Scientist: Which surface of the target does this antibody Fv cover?

Colleague: A mostly helical face of a winged helix DNA-binding protein from Pseudonocardia, where hydrophobic side chains lie among charged and polar ones. All structures and binding outcomes here are computed predictions, and none comes from an experiment.

Scientist: The target sequence is: MSTKADNRLAEFLRRVVAGGNDAAPVDVIFGSDTENEVQRSAARNFASSVRDMGYVEPAGGTGDDLQRVRVTAQGREWLGEYDAREPTLHPRFSS

The starting design is: VH: QVQLVQSGAEVKKPGASVKVSCKASGYTFTDYWMHWVRQAPGQGLEWMGRIDPEDGDTKYAPRLQDRVTMTRDTSTSTVYMELSSLRSEDTAVYYCARLIVFQANYWGQGTTVTVSS VL: DVVMTQSPLSLPVTLGQPASISCKSSQSIYNEFFGDLLNWFQQRPGQSPRRLIYEADTRDSGVPDRFSGSGSGTDFTLKISRVEAEDVGVYYCMQDFQEPLTFGQGTRLEIK

Backbone model:
């Protein structure tokens, strides 16, 4: 029903909200100990795509910098609709 | 809608430099790295490096690091690749590319650089 | 550096028959969030490369379903279920797990 991309988006938005709705995308995706520059760039590009969809915005209210993001009202609405469509059990990105 | 348009073909002598441009449109230029990839005649693809257009940060393939320079101009949404001390084995088609793990990739049309005596 | 090794390097195929291309990485290219960071590109004669598959098994938009990718960790495969004339070209795997980004040597697919 939902695509792999939708599941990834939902997990990202949940992690940002769980982090107090003010989080660095690289930390949300990889944790604080990753040093892989390509993966850090992938996290920024993912966050940029999510911002272009309207689901996150820069946190802290300065510039267009995506170093830190928060989920928008539109993003929370999308996530609520996603949760209503999906079974309560989802694949997890856990340690 | 996303387009990467490169400058035209170049013919150079050994020892010269070449600078190829790549103008981006249809997306937020500073949000995505731009990569350069070249292909010698009849050969495979070789990654040359990338630039982060937000701050100009670069990473180059070790084999080319001493001869390649990548820059960008955010006001024109253009990246540049300059290769110095040209040799005949630098004859290739040079591509700019926006490569993203989870979204569509976009490639420029390629720029043929011919290095001959 | 992650070395990407393709086989075969030349692949003559009869129209309508399946084709299979192997790509092996010298180390794991798996990421927890993005999956296996293995891409397949097609380059038709005289054209720029086009991505077919990303994350080892996900078809890019507009790619026909006769193309499929599989594998994990270090061993990956691109399959074409029924080769068509338009499939002639060179196929490359590429990893975007870490810098430098690296390509396989390419597999030239030709119609017998």

How do we refer to their residues?

Colleague: H: marks the binder's heavy chain and L: its light chain, while target residues have no prefix. Numbering is sequential along each chain and follows no antibody scheme. Each variant is made from the running best and compared with it.

Scientist: What does H: aspartate 31 to asparagine do, in CDR-H1?

Colleague: Predicted binding is far weaker. The aspartate forms a salt bridge with Arg51 and a hydrogen bond with Ser48, while its backbone hydrogen-bonds to Arg44 and Asn45. Asparagine keeps none of these bonds and only grazes the surface. The two side chains are nearly the same size, which suggests that the negative charge holds this part of the loop against the helix.

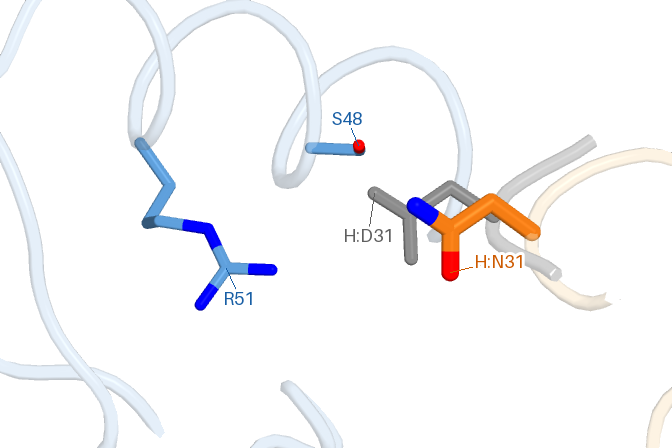
H: aspartate 31 to asparagine, with the old side chain gray, the new one orange, and the target's Ser48 and Arg51 blue. Throughout, dashed lines are the polar contacts of just the one model drawn; some don't hold up in repeat predictions, and the text doesn't count them.

Scientist: And H: glutamate 54 to tryptophan, in CDR-H2?

Colleague: That variant is inferior by the score. Glutamate pairs with Arg44, although it also sits near the like-charged Asp65. Tryptophan merely brushes Arg44, and elsewhere L:Glu55 loses its salt bridge to Lys4. The missing charge or the added bulk could be responsible, and this variant alone cannot separate them.

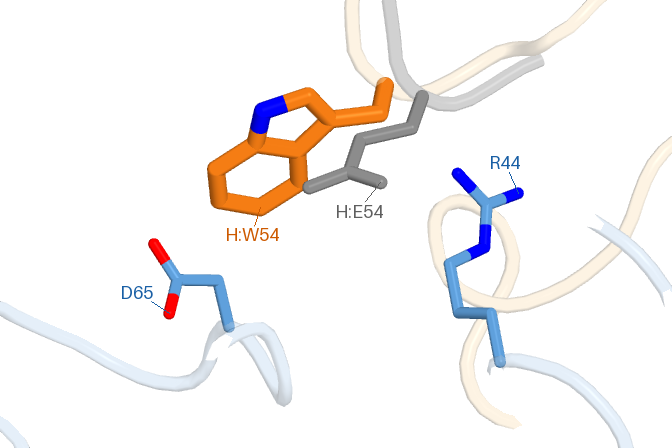
H: glutamate 54 to tryptophan, beside the target's Arg44 and Asp65.

Scientist: How about L: asparagine 31 to aspartate, in CDR-L1?

Colleague: It is predicted to bind more tightly and becomes the running best. Both side chains rest against Phe30, so the contacts do not explain the gain. The edit adds a negative charge with little change of shape, but no new salt bridge appears.

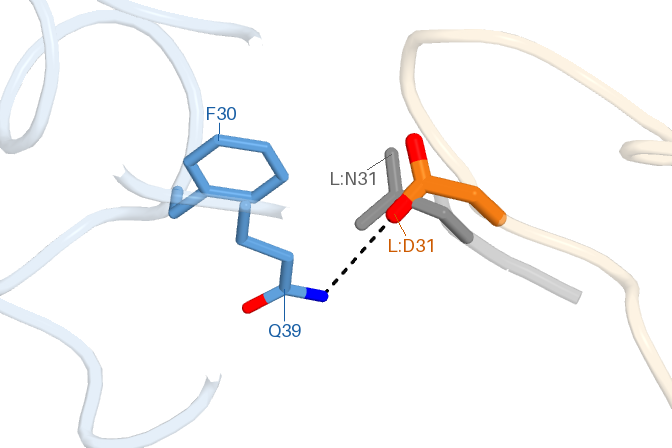
L: asparagine 31 to aspartate, with the target's Phe30 and Gln39.

Scientist: With that aspartate in place, what about H: tryptophan 33 to tyrosine?

Colleague: Predicted binding is about the same. In CDR-H1, the broad tryptophan ring lies against Glu37, Val38 and Ser41, whereas tyrosine keeps only Ser41. The extra coverage apparently adds little. A tie does not replace the running best, so tryptophan stays.

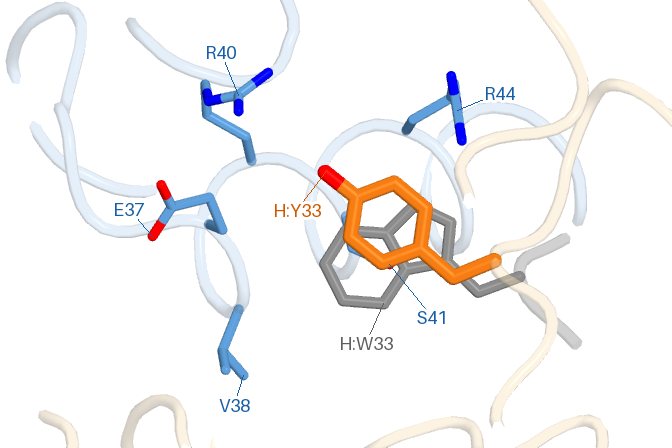
H: tryptophan 33 to tyrosine, near the target's Glu37, Val38, Arg40, Ser41 and Arg44.

Scientist: What comes of L: aspartate 96 to methionine, in CDR-L3?

Colleague: This edit is expected to enhance affinity, and it is carried forward. Either residue makes only glancing contact with Val38, but in the variant L:Phe34 gains packing against Ile29. Replacing a charge with a flexible, nonpolar side chain may help the light-chain loops settle against the target, which would make the benefit indirect.

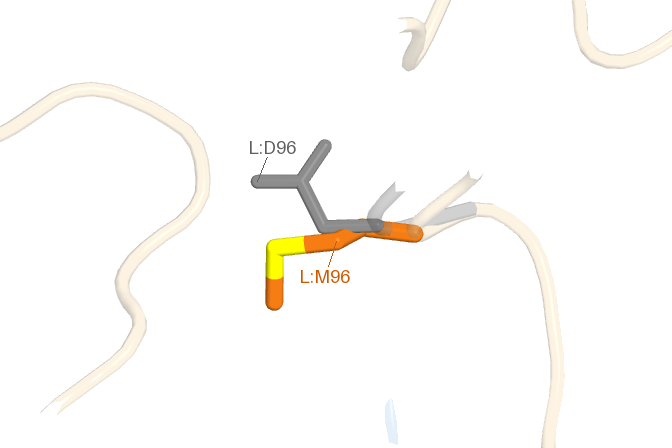
L: aspartate 96 to methionine, with no target residue close enough to be drawn.

Scientist: Back in CDR-H1, how does H: tyrosine 32 to phenylalanine fare?

Colleague: It is roughly level by the score, so tyrosine remains. Both rings sit against Asn45, suggesting that the hydroxyl is dispensable. L:Phe34 also loses its Ile29 contact without evident cost, a reason not to credit that contact alone for the methionine's effect.

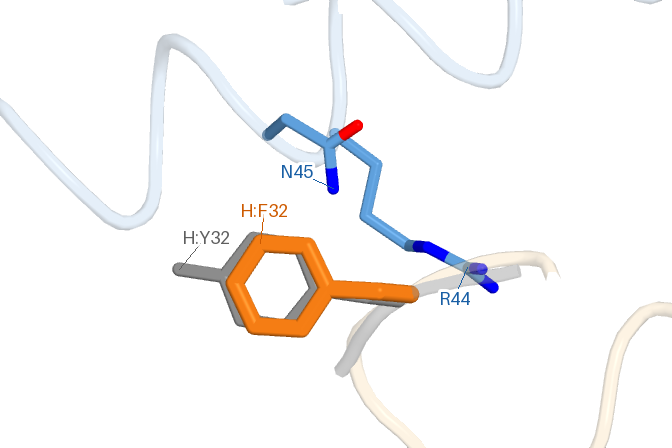
H: tyrosine 32 to phenylalanine, alongside the target's Arg44 and Asn45.

Scientist: And H: isoleucine 100 to valine, in CDR-H3?

Colleague: Expected affinity hardly moves, and the edit is not kept. Both residues just skim Asn45. Valine is a carbon smaller but still branched and hydrophobic, and that carbon seems to matter little to the target.

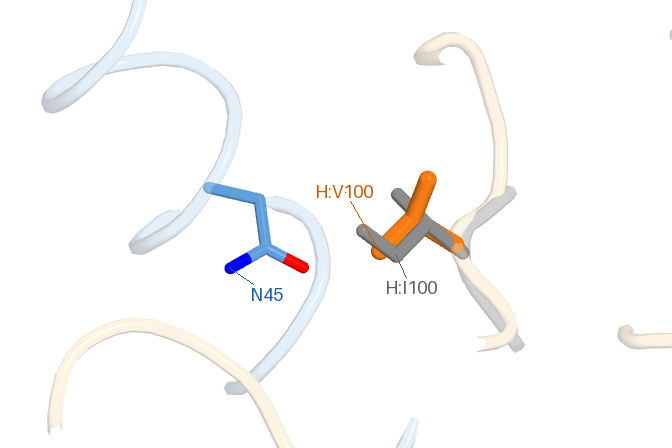
H: isoleucine 100 to valine, next to the target's Asn45.

Scientist: What happens with H: tryptophan 33 to asparagine?

Colleague: The variant is predicted to bind about as tightly as the running best, which stands. Asparagine trades the ring's packing for hydrogen bonds to Glu37 and Arg44, while H:Asp57 ends up near the like-charged Glu37. These gains and losses may offset each other, as this partly polar stretch of helix offers partners for either kind of side chain.

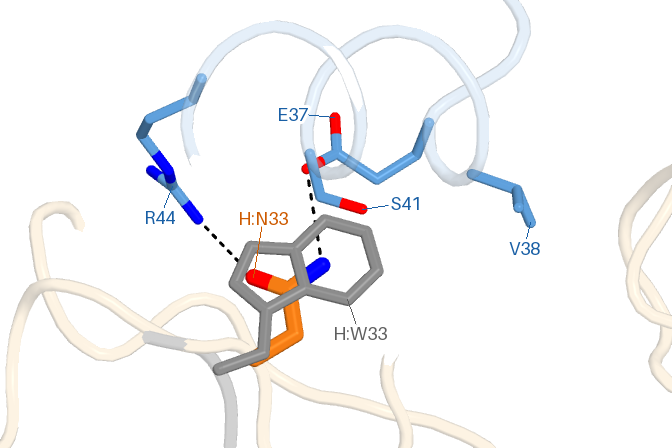
H: tryptophan 33 to asparagine, with the target's Glu37, Val38, Ser41 and Arg44.

Scientist: What about H: glutamate 54 to serine?

Colleague: There is no clear change in predicted binding, so glutamate stays. Serine gives up the salt bridge and scarcely reaches Arg44. Tryptophan loses the same bridge, so its poorer result probably reflects its bulk or the accompanying loss at Lys4. H:Asp52 also pairs with Arg44, which may make a second acid unnecessary.

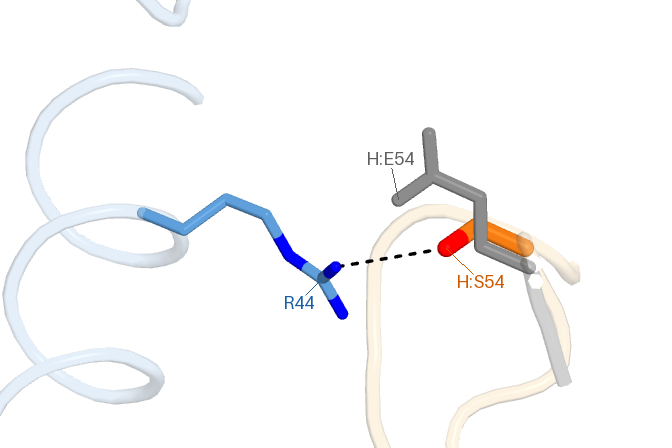
H: glutamate 54 to serine, beside the target's Arg44.

Scientist: How does H: threonine 30 to serine compare, in CDR-H1?

Colleague: The two are about equal by the score, and threonine is retained. Each has only marginal contact with Arg44, so removing the methyl group appears to take nothing useful from the interface.

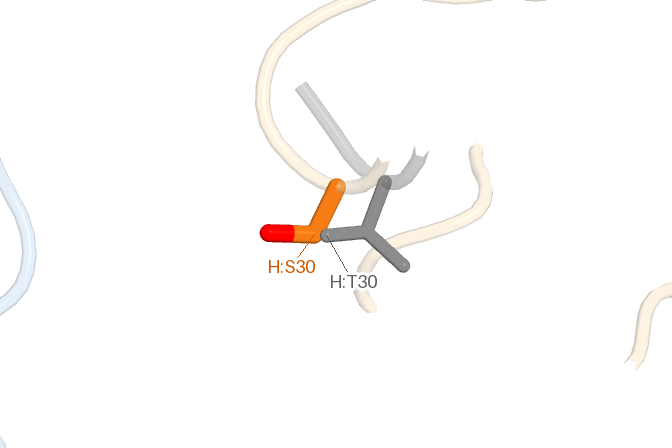
H: threonine 30 to serine, with no target residue near enough to show.

Scientist: And at the same position, H: threonine 30 to tyrosine?

Colleague: Predicted affinity is again essentially unchanged, as is the running best. Even this large ring only grazes Arg44. Tolerance of both smaller and larger side chains suggests a position on the rim of the interface.

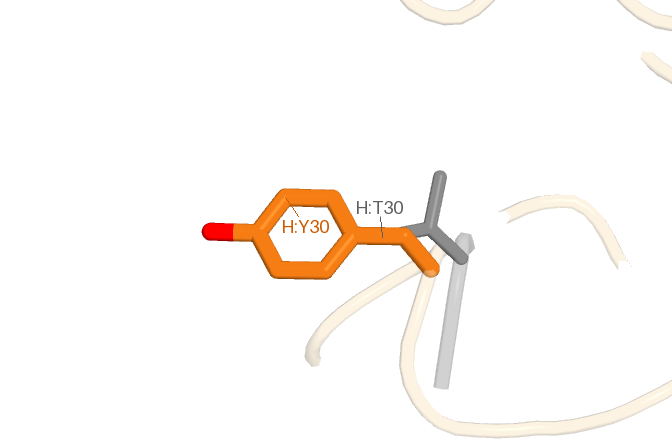
H: threonine 30 to tyrosine, with no target residue within drawing range.

Scientist: What does L: phenylalanine 34 to tyrosine do, in CDR-L1?

Colleague: It is predicted to bind far more weakly, so phenylalanine stays. That ring nestles among Arg8, Ile29, Phe30, Ala42 and Phe46, and the residue's backbone hydrogen-bonds to Arg8. Tyrosine gains a hydrogen bond to the backbone of Ala42, but loses the one to Arg8 and the packing against Ile29 and Phe46.

Scientist: Can a single hydroxyl account for that?

Colleague: Plausibly, if this largely hydrophobic site cannot fit it without shifting the binder. Changes elsewhere support that reading. H:Phe102 loses its packing against Asn45, and Glu37 gains a salt bridge with H:Arg50 but also comes near the acidic H:Asp57 and L:Glu99. The new polar bonds apparently fail to repay what is lost.

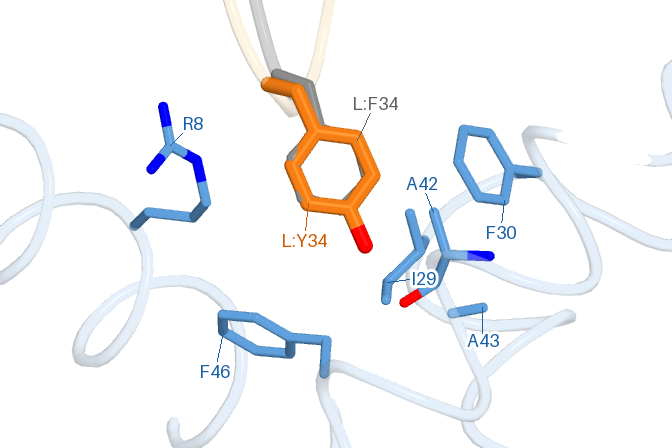
L: phenylalanine 34 to tyrosine, among the target's Arg8, Ile29, Phe30, Ala42, Ala43 and Phe46.

Scientist: How about L: leucine 101 to proline, in CDR-L3?

Colleague: Computed binding stays much the same, and the edit is left behind. Leucine lightly touches Val38, while proline has no consistent target contact. The backbone hydrogen bond from L:Phe97 to Asn36 disappears, as does the packing of L:Glu99 against Val38, so those contacts seem to contribute little.

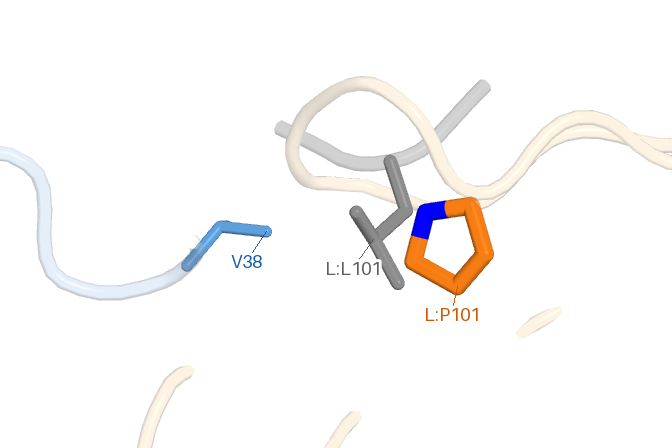
L: leucine 101 to proline, near the target's Val38.

Scientist: What is the outcome for H: tryptophan 33 to phenylalanine?

Colleague: It is expected neither to enhance nor to reduce affinity appreciably, so tryptophan remains. Like tyrosine, phenylalanine keeps Ser41 and lets go of Glu37 and Val38. Together with the asparagine variant, this suggests that the position does not need a large ring.

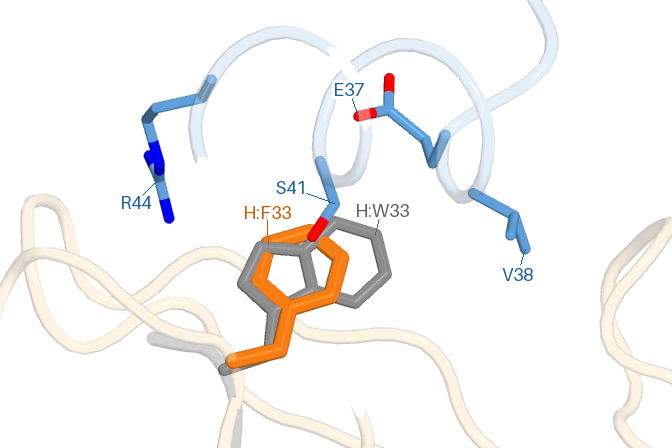
H: tryptophan 33 to phenylalanine, alongside the target's Glu37, Val38, Ser41 and Arg44.

Scientist: And L: aspartate 31 to phenylalanine?

Colleague: Predicted binding is weaker, and aspartate is kept. In the running best, the aspartate only brushes Phe30 and Gln39, whereas phenylalanine packs against both, so added contact does not explain the result. Aspartate outranks both asparagine and phenylalanine here, which may reflect a preference for a small, negatively charged residue in this loop.

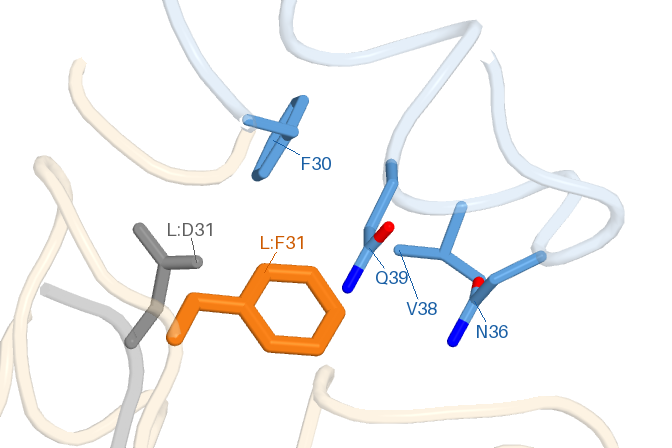
L: aspartate 31 to phenylalanine, with the target's Phe30, Asn36, Val38 and Gln39.

Scientist: Which design is best overall?

Colleague: The one combining L: asparagine 31 to aspartate with L: aspartate 96 to methionine. It is far superior to the start by the score, though confidence in its predicted interface is moderate. Its sequence is: VH: QVQLVQSGAEVKKPGASVKVSCKASGYTFTDYWMHWVRQAPGQGLEWMGRIDPEDGDTKYAPRLQDRVTMTRDTSTSTVYMELSSLRSEDTAVYYCARLIVFQANYWGQGTTVTVSS VL: DVVMTQSPLSLPVTLGQPASISCKSSQSIYDEFFGDLLNWFQQRPGQSPRRLIYEADTRDSGVPDRFSGSGSGTDFTLKISRVEAEDVGVYYCMQMFQEPLTFGQGTRLEIK

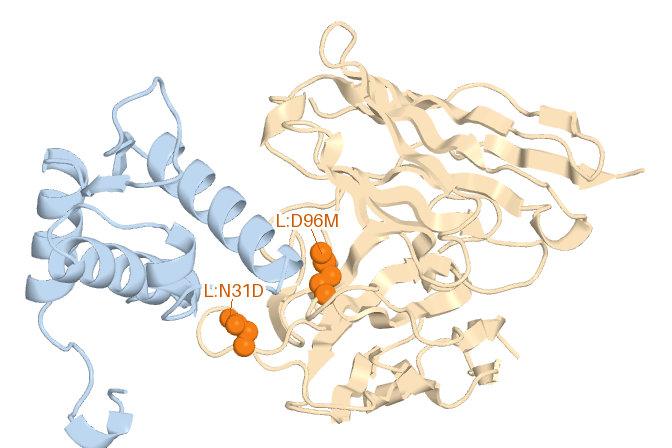
The whole final complex, with the target pale blue, the binder pale orange, and the changed side chains L:Asp31 and L:Met96 as orange spheres.

Scientist: So what does this target want from a binder?

Colleague: The predictions favor nonpolar rings on its hydrophobic patch and acids facing its basic residues. L:Phe33 and L:Phe34 cover the area around Ile29 and Phe46, with H:Phe102 also against Phe46. H:Asp31 pairs with Arg51, H:Asp52 with Arg44, L:Glu55 with Lys4 and Arg8, and L:Asp57 with Lys4. Among these, edits show the importance of L:Phe34 and H:Asp31, while the case for the others rests on modelled contacts alone.

The predictions also favor a small acid at L:31 and methionine over aspartate at L:96, though neither makes much direct contact. They tolerate the edits tried at H:30, H:32, H:33, H:100 and L:101, as well as serine at H:54. They disfavor bulky rings at H:54 and L:31 and, most strongly, two edits that look conservative: removing the charge at H:31 and adding a hydroxyl at L:34.